Client: The target is L-2-amino-thiazoline-4-carboxylic acid hydrolase from Candidatus Bathyarchaeota archaeon: MLALLGRIVGKAVAEAVIEEYNIEKNDLEGLKTALENILPKVMQFEAALEEGKLKTRSNCPVYKKYKEWCDKGCIPMIESFARSFNPKIKVKRISREPDKCEFEFSVDT

The starting nanobody is: EVQLVESGGGLVQTGDSLRLSCAASGSTFSFFYMAWFRQAPGKQRELVARVFNNGDTYYADFAKVRFTISRDTAKQTVYLQMSSLRPEDTAVYYCAVDESFRDYWGQGTQVTVSS

Predicted starting complex, target first:
Amino acid sequence: MLALLGRIVGKAVAEAVIEEYNIEKNDLEGLKTALENILPKVMQFEAALEEGKLKTRSNCPVYKKYKEWCDKGCIPMIESFARSFNPKIKVKRISREPDKCEFEFSVDT
Amino acid sequence: EVQLVESGGGLVQTGDSLRLSCAASGSTFSFFYMAWFRQAPGKQRELVARVFNNGDTYYADFAKVRFTISRDTAKQTVYLQMSSLRPEDTAVYYCAVDESFRDYWGQGTQVTVSS
């Protein structure tokens, strides 16, 4: 159930963010712009786009209170969000610590 | 290239306090986080505390009450104030920072707490 909820939330939020911020860039650049407009408002967040990959890191607060969501809902949500910018985007969790999370996004060709 | 120098370790008695310092050099960028880890003999290295660029902090359960992490961004220095020290706190304490998606580590400073 959490994976399905994650996918629904990710897509809905991406659509809202694209409209609110008038994001014209598709692919990883659009994804980076969208994340940079929303995540720094609620957490420590950084992103870098290098050599066709988008790397992100955050001190996401959810793990401390909702561990099951981080384990089961987070990746489906993030992937669904990202695929609104290019359906071939894949996400990989590089690390998960109690207070820090890192992801890498790439386009599967 | 980032270099880290820890200081402030030593031999103390149970109940004592110590303040560890770690100065970072060789970088002009803000660190995403600065942190302290520790490694006791025969055990895996474990996170003690982390402070993020925006000031948010995280503490391991054993450290929440007795330890305080802080940073001086102008000096690129992170501190760990340790209070009510116990023999089980005996370890090599390592400073760590994250710069440009890379983790950098100091050489460590020994803290020994005697009974």

Consultant: Every structure and outcome here is a computed prediction, with no laboratory measurement behind it.

Client: Numbering each chain sequentially, what does Phe32Leu + Tyr58Arg do to the binder?

Consultant: Phe32 in CDR1 lies against target Gln44, Phe45, Glu46, Arg57 and Ser58, while Tyr58 in CDR2 meets target Lys64, Pro98 and Asp99. The design scores far below the starting sequence, which remains our reference. No reliable pose emerges. Losing aromatic packing is a plausible cause, but the two changes cannot be separated.

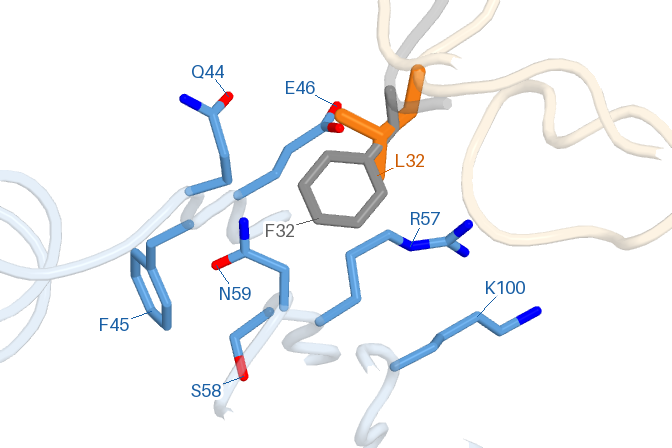
Phe32Leu near target Gln44, Phe45, Glu46 and Arg57, with the old side chain gray, the new one orange and target residues blue. The close-ups each come from a single predicted structure, whose polar contacts are dashed; the discussion ignores those that don't recur across predictions.

Client: What about Glu99Leu?

Consultant: Binder Glu99, in CDR3, only grazes target Arg57. Predicted affinity is essentially unchanged, so the change is set aside. Leucine makes the same marginal contact, suggesting that the negative charge contributes little here.

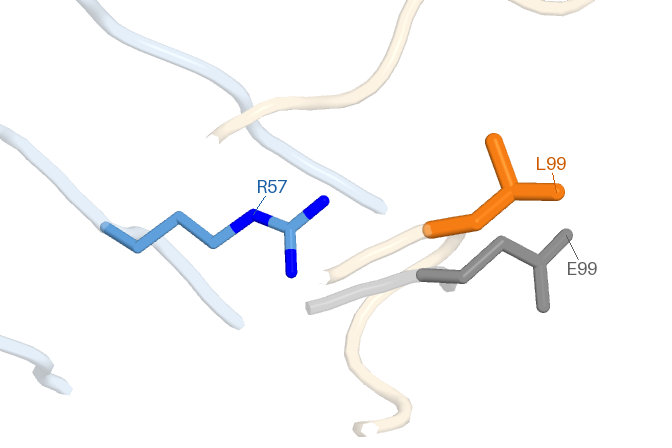
Glu99Leu beside target Arg57.

Client: And Asp98Thr + Ser100Asn?

Consultant: In CDR3, Asp98 forms a salt bridge with target Arg57 but sits near the like-charged target Glu102; Ser100 just brushes that arginine. The design scores level with the reference and is not kept. Thr98 hydrogen-bonds to target Arg57, Asn100 grazes target Glu46, and binder Asp103 picks up a salt bridge to the arginine. These new bonds may offset the lost one.

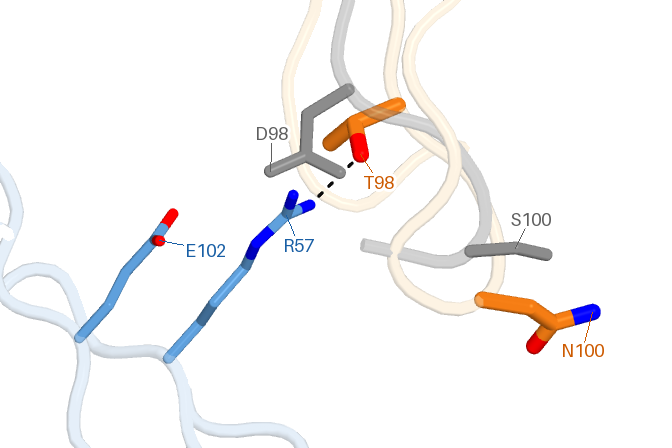
Asp98Thr + Ser100Asn with target Arg57 and Glu102.

Client: How does Asn53Gly fare?

Consultant: Asn53, in CDR2, has only faint contact with target Gln44. The change is predicted to improve binding, and this design becomes the reference. Glycine's contact is just as faint, so contacts do not explain the gain. Its backbone freedom may help the loop settle.

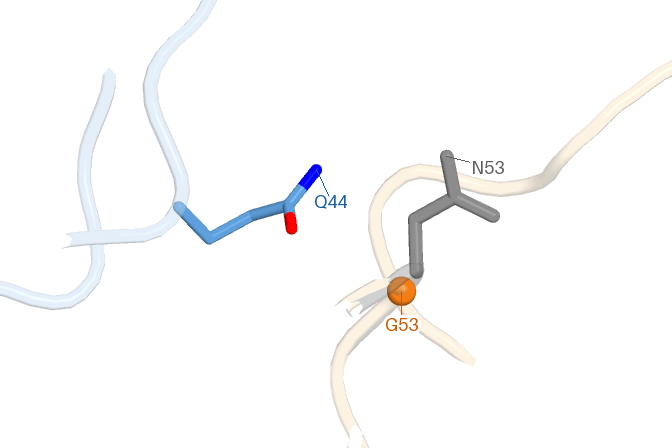
Asn53Gly beside target Gln44.

Client: What happens with Phe52Tyr + Arg102Pro?

Consultant: Phe52 in CDR2 rests against target Gln44, Asn59, Asp99 and Lys100; Arg102 in CDR3 skims target Arg57. The modelled interface deteriorates, and the reference stands. Tyr52 hydrogen-bonds to the side chain and backbone of target Asp99. Binder Arg50 loses its salt bridge and packing with that aspartate but bonds to the backbone of target Pro98. Binder Asp98 gains a salt bridge to target Lys100, while binder Phe32 loses target Phe45. Proline may strain CDR3, though either change could drive this rearrangement.

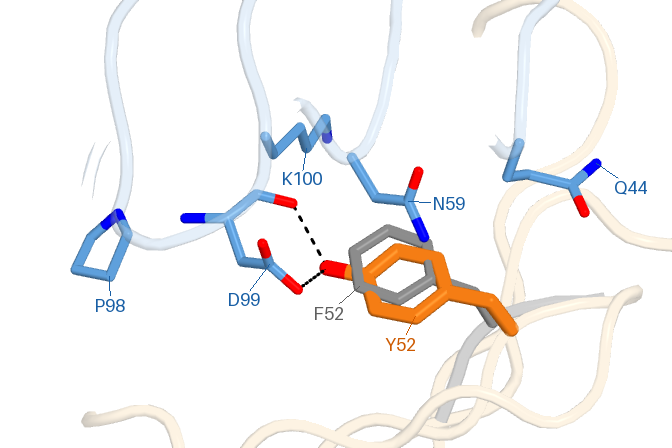
Phe52Tyr among target Gln44, Asn59, Pro98, Asp99 and Lys100.

Client: What about Gly53Thr + Phe101Arg?

Consultant: Gly53 grazes target Gln44, and Phe101 in CDR3 covers target strand residues Glu46, Ala47, Ala48, Lys55, Thr56 and Arg57. Predicted affinity is lower, so neither change is kept. Thr53 remains peripheral. Arg101 bonds to the backbone of target Lys55, but packs against only that lysine and target Arg57, whose positive charge probably repels it. Binder Phe32 also loses target Phe45. Giving up glycine may add to the cost.

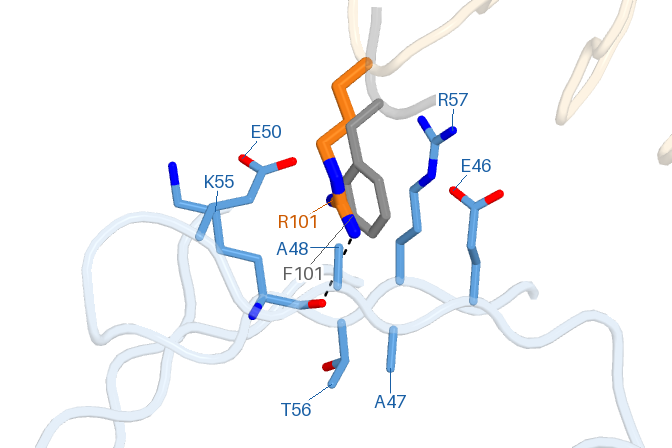
Phe101Arg with target Glu46, Ala47, Ala48, Lys55, Thr56 and Arg57.

Client: And Phe32Ile alone?

Consultant: The binder's ring spans target Gln44 to Glu46, plus Arg57 and Ser58. Replacing it is predicted to impair binding severely, so Phe32 stays. The variant cannot be placed with confidence. Isoleucine is hydrophobic too, which suggests that this site needs the breadth and flatness of a ring.

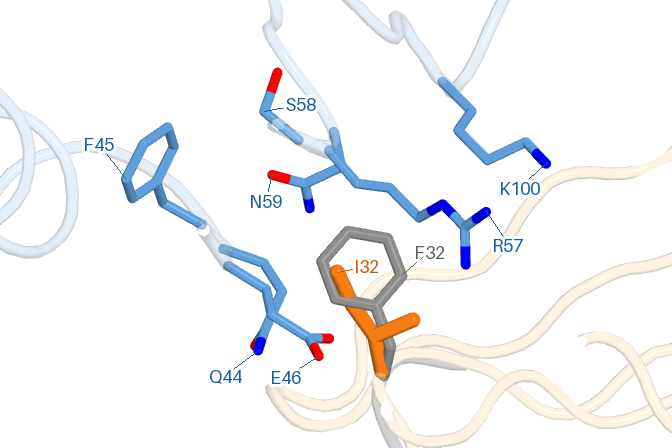
Phe32Ile near target Gln44, Phe45, Glu46, Arg57 and Ser58.

Client: What does Phe52Tyr + Glu99Leu give?

Consultant: Binder Phe52 contacts target Gln44, Asn59, Asp99 and Lys100, while binder Glu99 hardly reaches target Arg57. The modelled interface improves, and both changes join Gly53 in the reference. Tyr52 still lies against target Gln44 and Asn59 and hydrogen-bonds to the side chain and backbone of target Asp99, this time without binder Arg50 losing its bridge. Leu99 remains marginal and was neutral alone earlier, so the added hydroxyl is the likelier contributor.

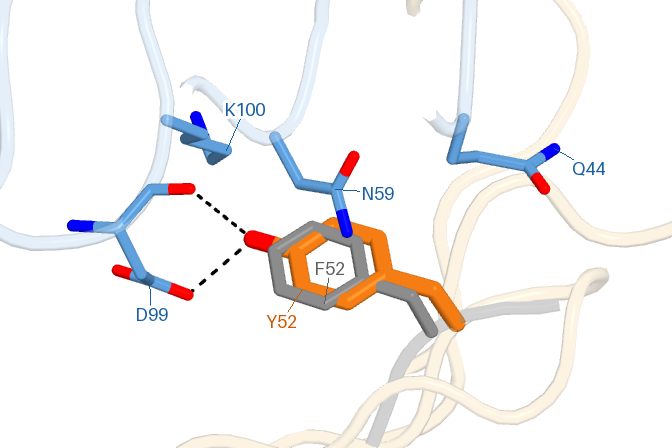
Phe52Tyr with target Gln44, Asn59, Asp99 and Lys100.

Client: How about Asp98Tyr + Phe101Asn?

Consultant: Asp98 pairs with target Arg57, and Phe101 covers target Glu46 to Ala48 and Lys55 to Arg57. This design scores far below the reference and is dropped. It has no dependable pose to inspect. Removing a salt bridge and a broad ring contact together may leave CDR3 without an anchor.

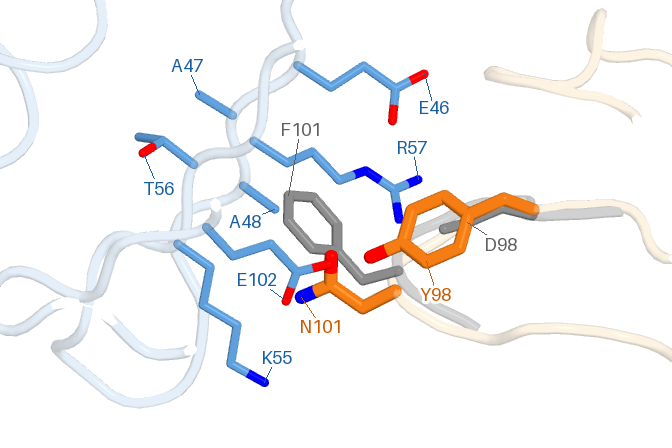
Asp98Tyr + Phe101Asn laid onto the earlier design's pose, near target Glu46, Lys55, Arg57 and Glu102.

Client: And Thr57Ile + Asp98Ser?

Consultant: Binder Thr57, in CDR2, has no consistent target contact; Asp98 makes the salt bridge to target Arg57. Predicted affinity is higher, and the reference takes on both changes. Ile57 also lacks a steady partner, while Ser98 hydrogen-bonds to the arginine. A small neutral polar group apparently suffices there, but the contacts neither explain the gain nor show which change supplies it.

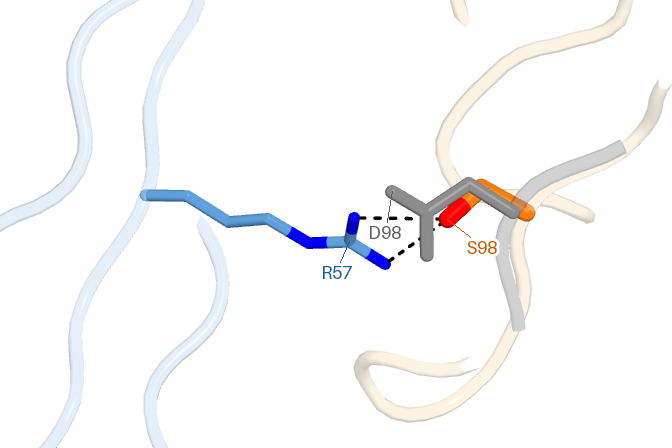
Asp98Ser beside target Arg57.

Client: What comes of Phe32Leu + Arg102Asn?

Consultant: Phe32 still lies across target Gln44 to Glu46, Arg57 and Ser58, and Arg102 brushes target Arg57. The modelled interface deteriorates sharply, leaving the reference in place. Leu32 misses target Phe45 and Ser58, Asn102 stays marginal, and binder Asp103 gains a salt bridge to target Arg57. Leucine's smaller footprint is the likely problem, in line with Phe32Ile, although it is not isolated here.

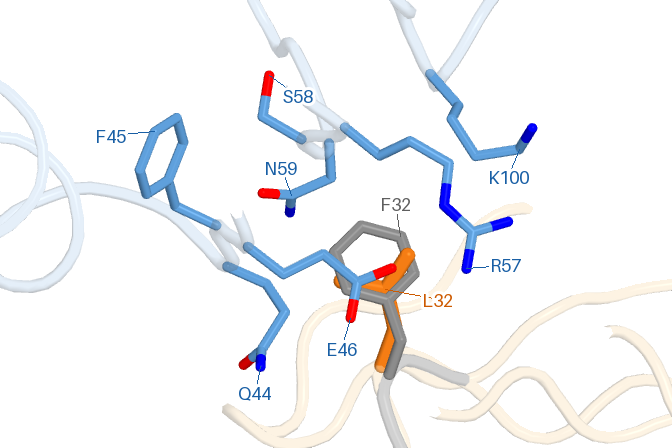
Phe32Leu among target Gln44, Phe45, Glu46, Arg57 and Ser58.

Client: What about Phe101Gln?

Consultant: Besides covering its patch of strands, binder Phe101 now makes a backbone hydrogen bond to target Glu46. Predicted affinity is much lower with glutamine, so phenylalanine is retained. Gln101 loses that whole patch and meets target Pro40 instead. A flexible polar side chain seems unable to replace a ring lying over alanines and the nonpolar parts of longer residues.

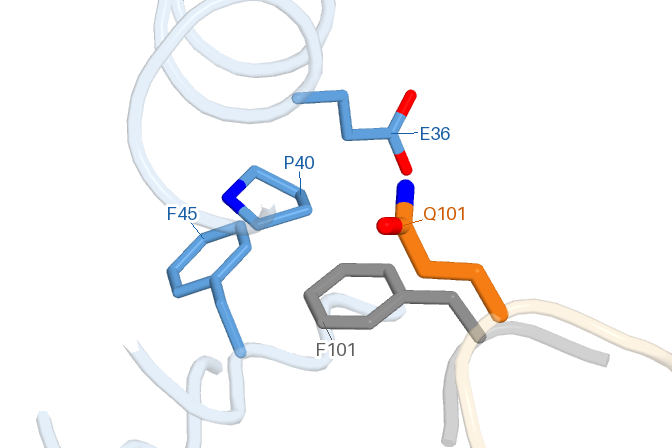
Phe101Gln with target Glu36, Pro40 and Phe45, the old binder laid onto the new pose.

Client: And Tyr52Asp?

Consultant: Tyr52 sits against target Gln44 and Asn59 and hydrogen-bonds to target Asp99. The change is predicted to impair binding greatly and is discarded. No convincing pose is found. Aspartate removes both the ring and the hydrogen-bond donor, and would probably bring a negative charge close to the target's aspartate.

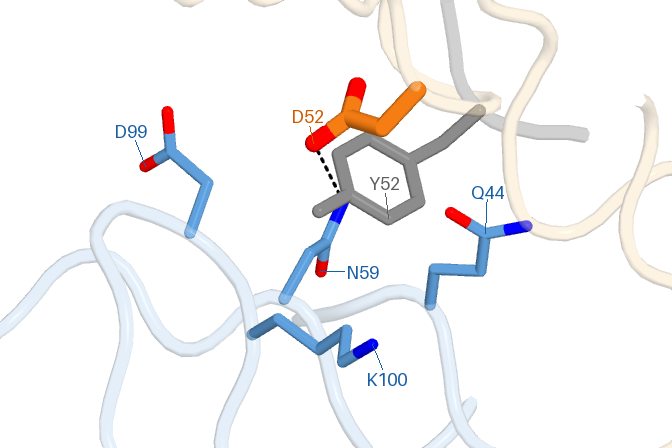
Tyr52Asp near target Gln44, Asn59, Asp99 and Lys100.

Client: How does Tyr58Glu do?

Consultant: Binder Tyr58 leans on the target loop at Pro98 and Asp99. The design scores far below the reference, so tyrosine stays. Glu58 still touches target Asp99, putting like charges together. Binder Arg50 loses its salt bridges to target Glu97 and Asp99, and binder Tyr33 loses contact with target Lys100. Repulsion and the missing ring probably unsettle the hold on this entire loop.

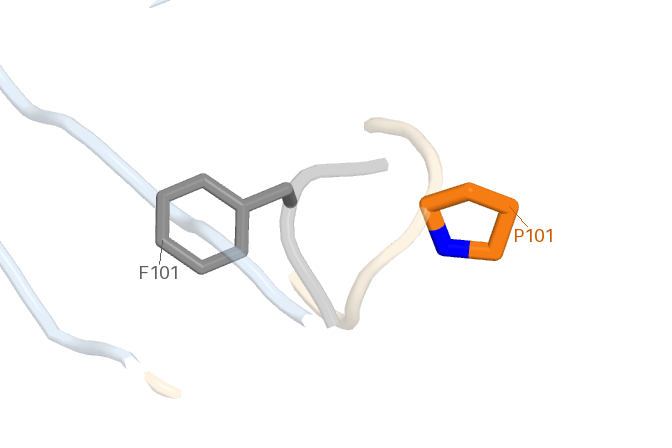
Phe101Pro, with the old binder laid onto the new pose, belongs to the paired change Asn54Tyr + Phe101Pro.

Client: That pair, Asn54Tyr + Phe101Pro, comes just before Tyr58Glu and starts from the same reference. What does it do?

Consultant: Asn54 in CDR2 touches target Gln44 and makes a backbone hydrogen bond to it; Phe101 covers the strands around target Glu46 and Arg57. Predicted affinity is far lower, and neither change is kept. The binder adopts a different pose, with Tyr54 against target Arg96 and Glu102 and Pro101 making no lasting contact. Proline lacks both an aromatic ring and a backbone NH, which may matter, but either change could contribute.

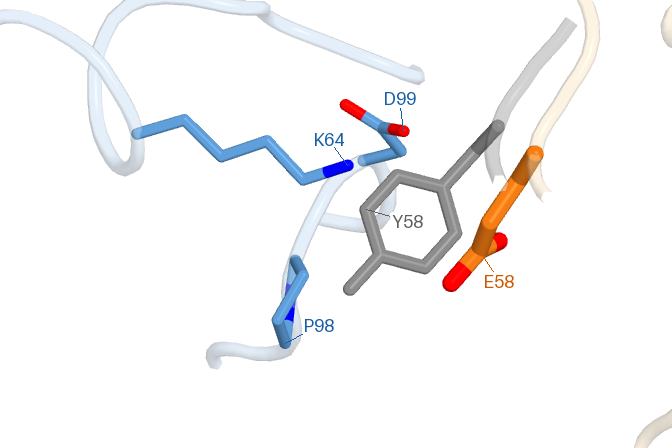
Tyr58Glu with target Lys64, Pro98 and Asp99.

Client: What about Phe32Val + Tyr52Leu?

Consultant: Phe32 covers target Gln44 to Glu46, Arg57 and Ser58, while Tyr52 engages target Gln44, Asn59 and Asp99. The modelled interface deteriorates drastically, and the reference holds. There is no trustworthy pose. Smaller aliphatic side chains presumably replace neither the rings' packing nor the hydroxyl's bonds.

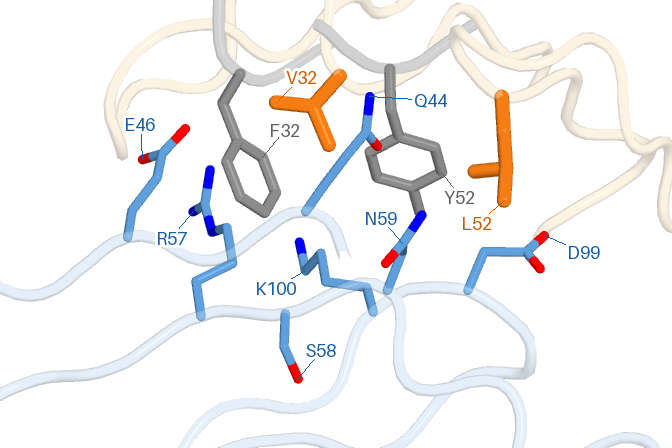
Phe32Val + Tyr52Leu near target Gln44, Glu46, Arg57, Asn59 and Asp99.

Client: Which design is best overall?

Consultant: The one carrying Phe52Tyr + Asn53Gly + Thr57Ile + Asp98Ser + Glu99Leu, which scores far above the start and has a confidently predicted interface: EVQLVESGGGLVQTGDSLRLSCAASGSTFSFFYMAWFRQAPGKQRELVARVYGNGDIYYADFAKVRFTISRDTAKQTVYLQMSSLRPEDTAVYYCAVSLSFRDYWGQGTQVTVSS

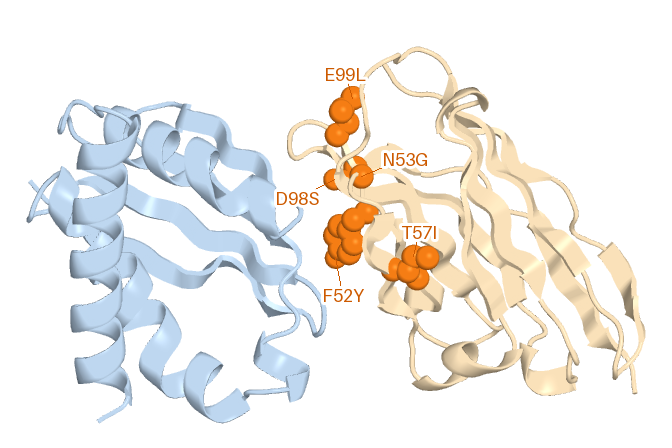
The whole final complex, with the target pale blue, the binder pale orange and side chains that differ from the start as orange spheres.

Client: So what does this target want from a binder?

Consultant: The predictions favor aromatic rings at four binder positions. Phe32 and Phe101 cover the target strands around Glu46 and Arg57. Tyr52 combines packing with hydrogen bonds to target Asp99, and Tyr58 rests on the same loop. Around them, binder Arg50 pairs with target Glu97 and Asp99, while binder Tyr33, Asn54 and Asp56 meet target Lys100, Gln44 and Asn59, respectively.

They also favor glycine at binder position 53 and accept a small hydrogen-bonding residue at 98, with Ser98 favored in combination with Ile57. Position 99 tolerates glutamate or leucine. They argue against trading the rings for aliphatic or polar side chains, placing acids at binder 52 or 58 near target Asp99, and putting a positive charge at binder 101 beside target Arg57.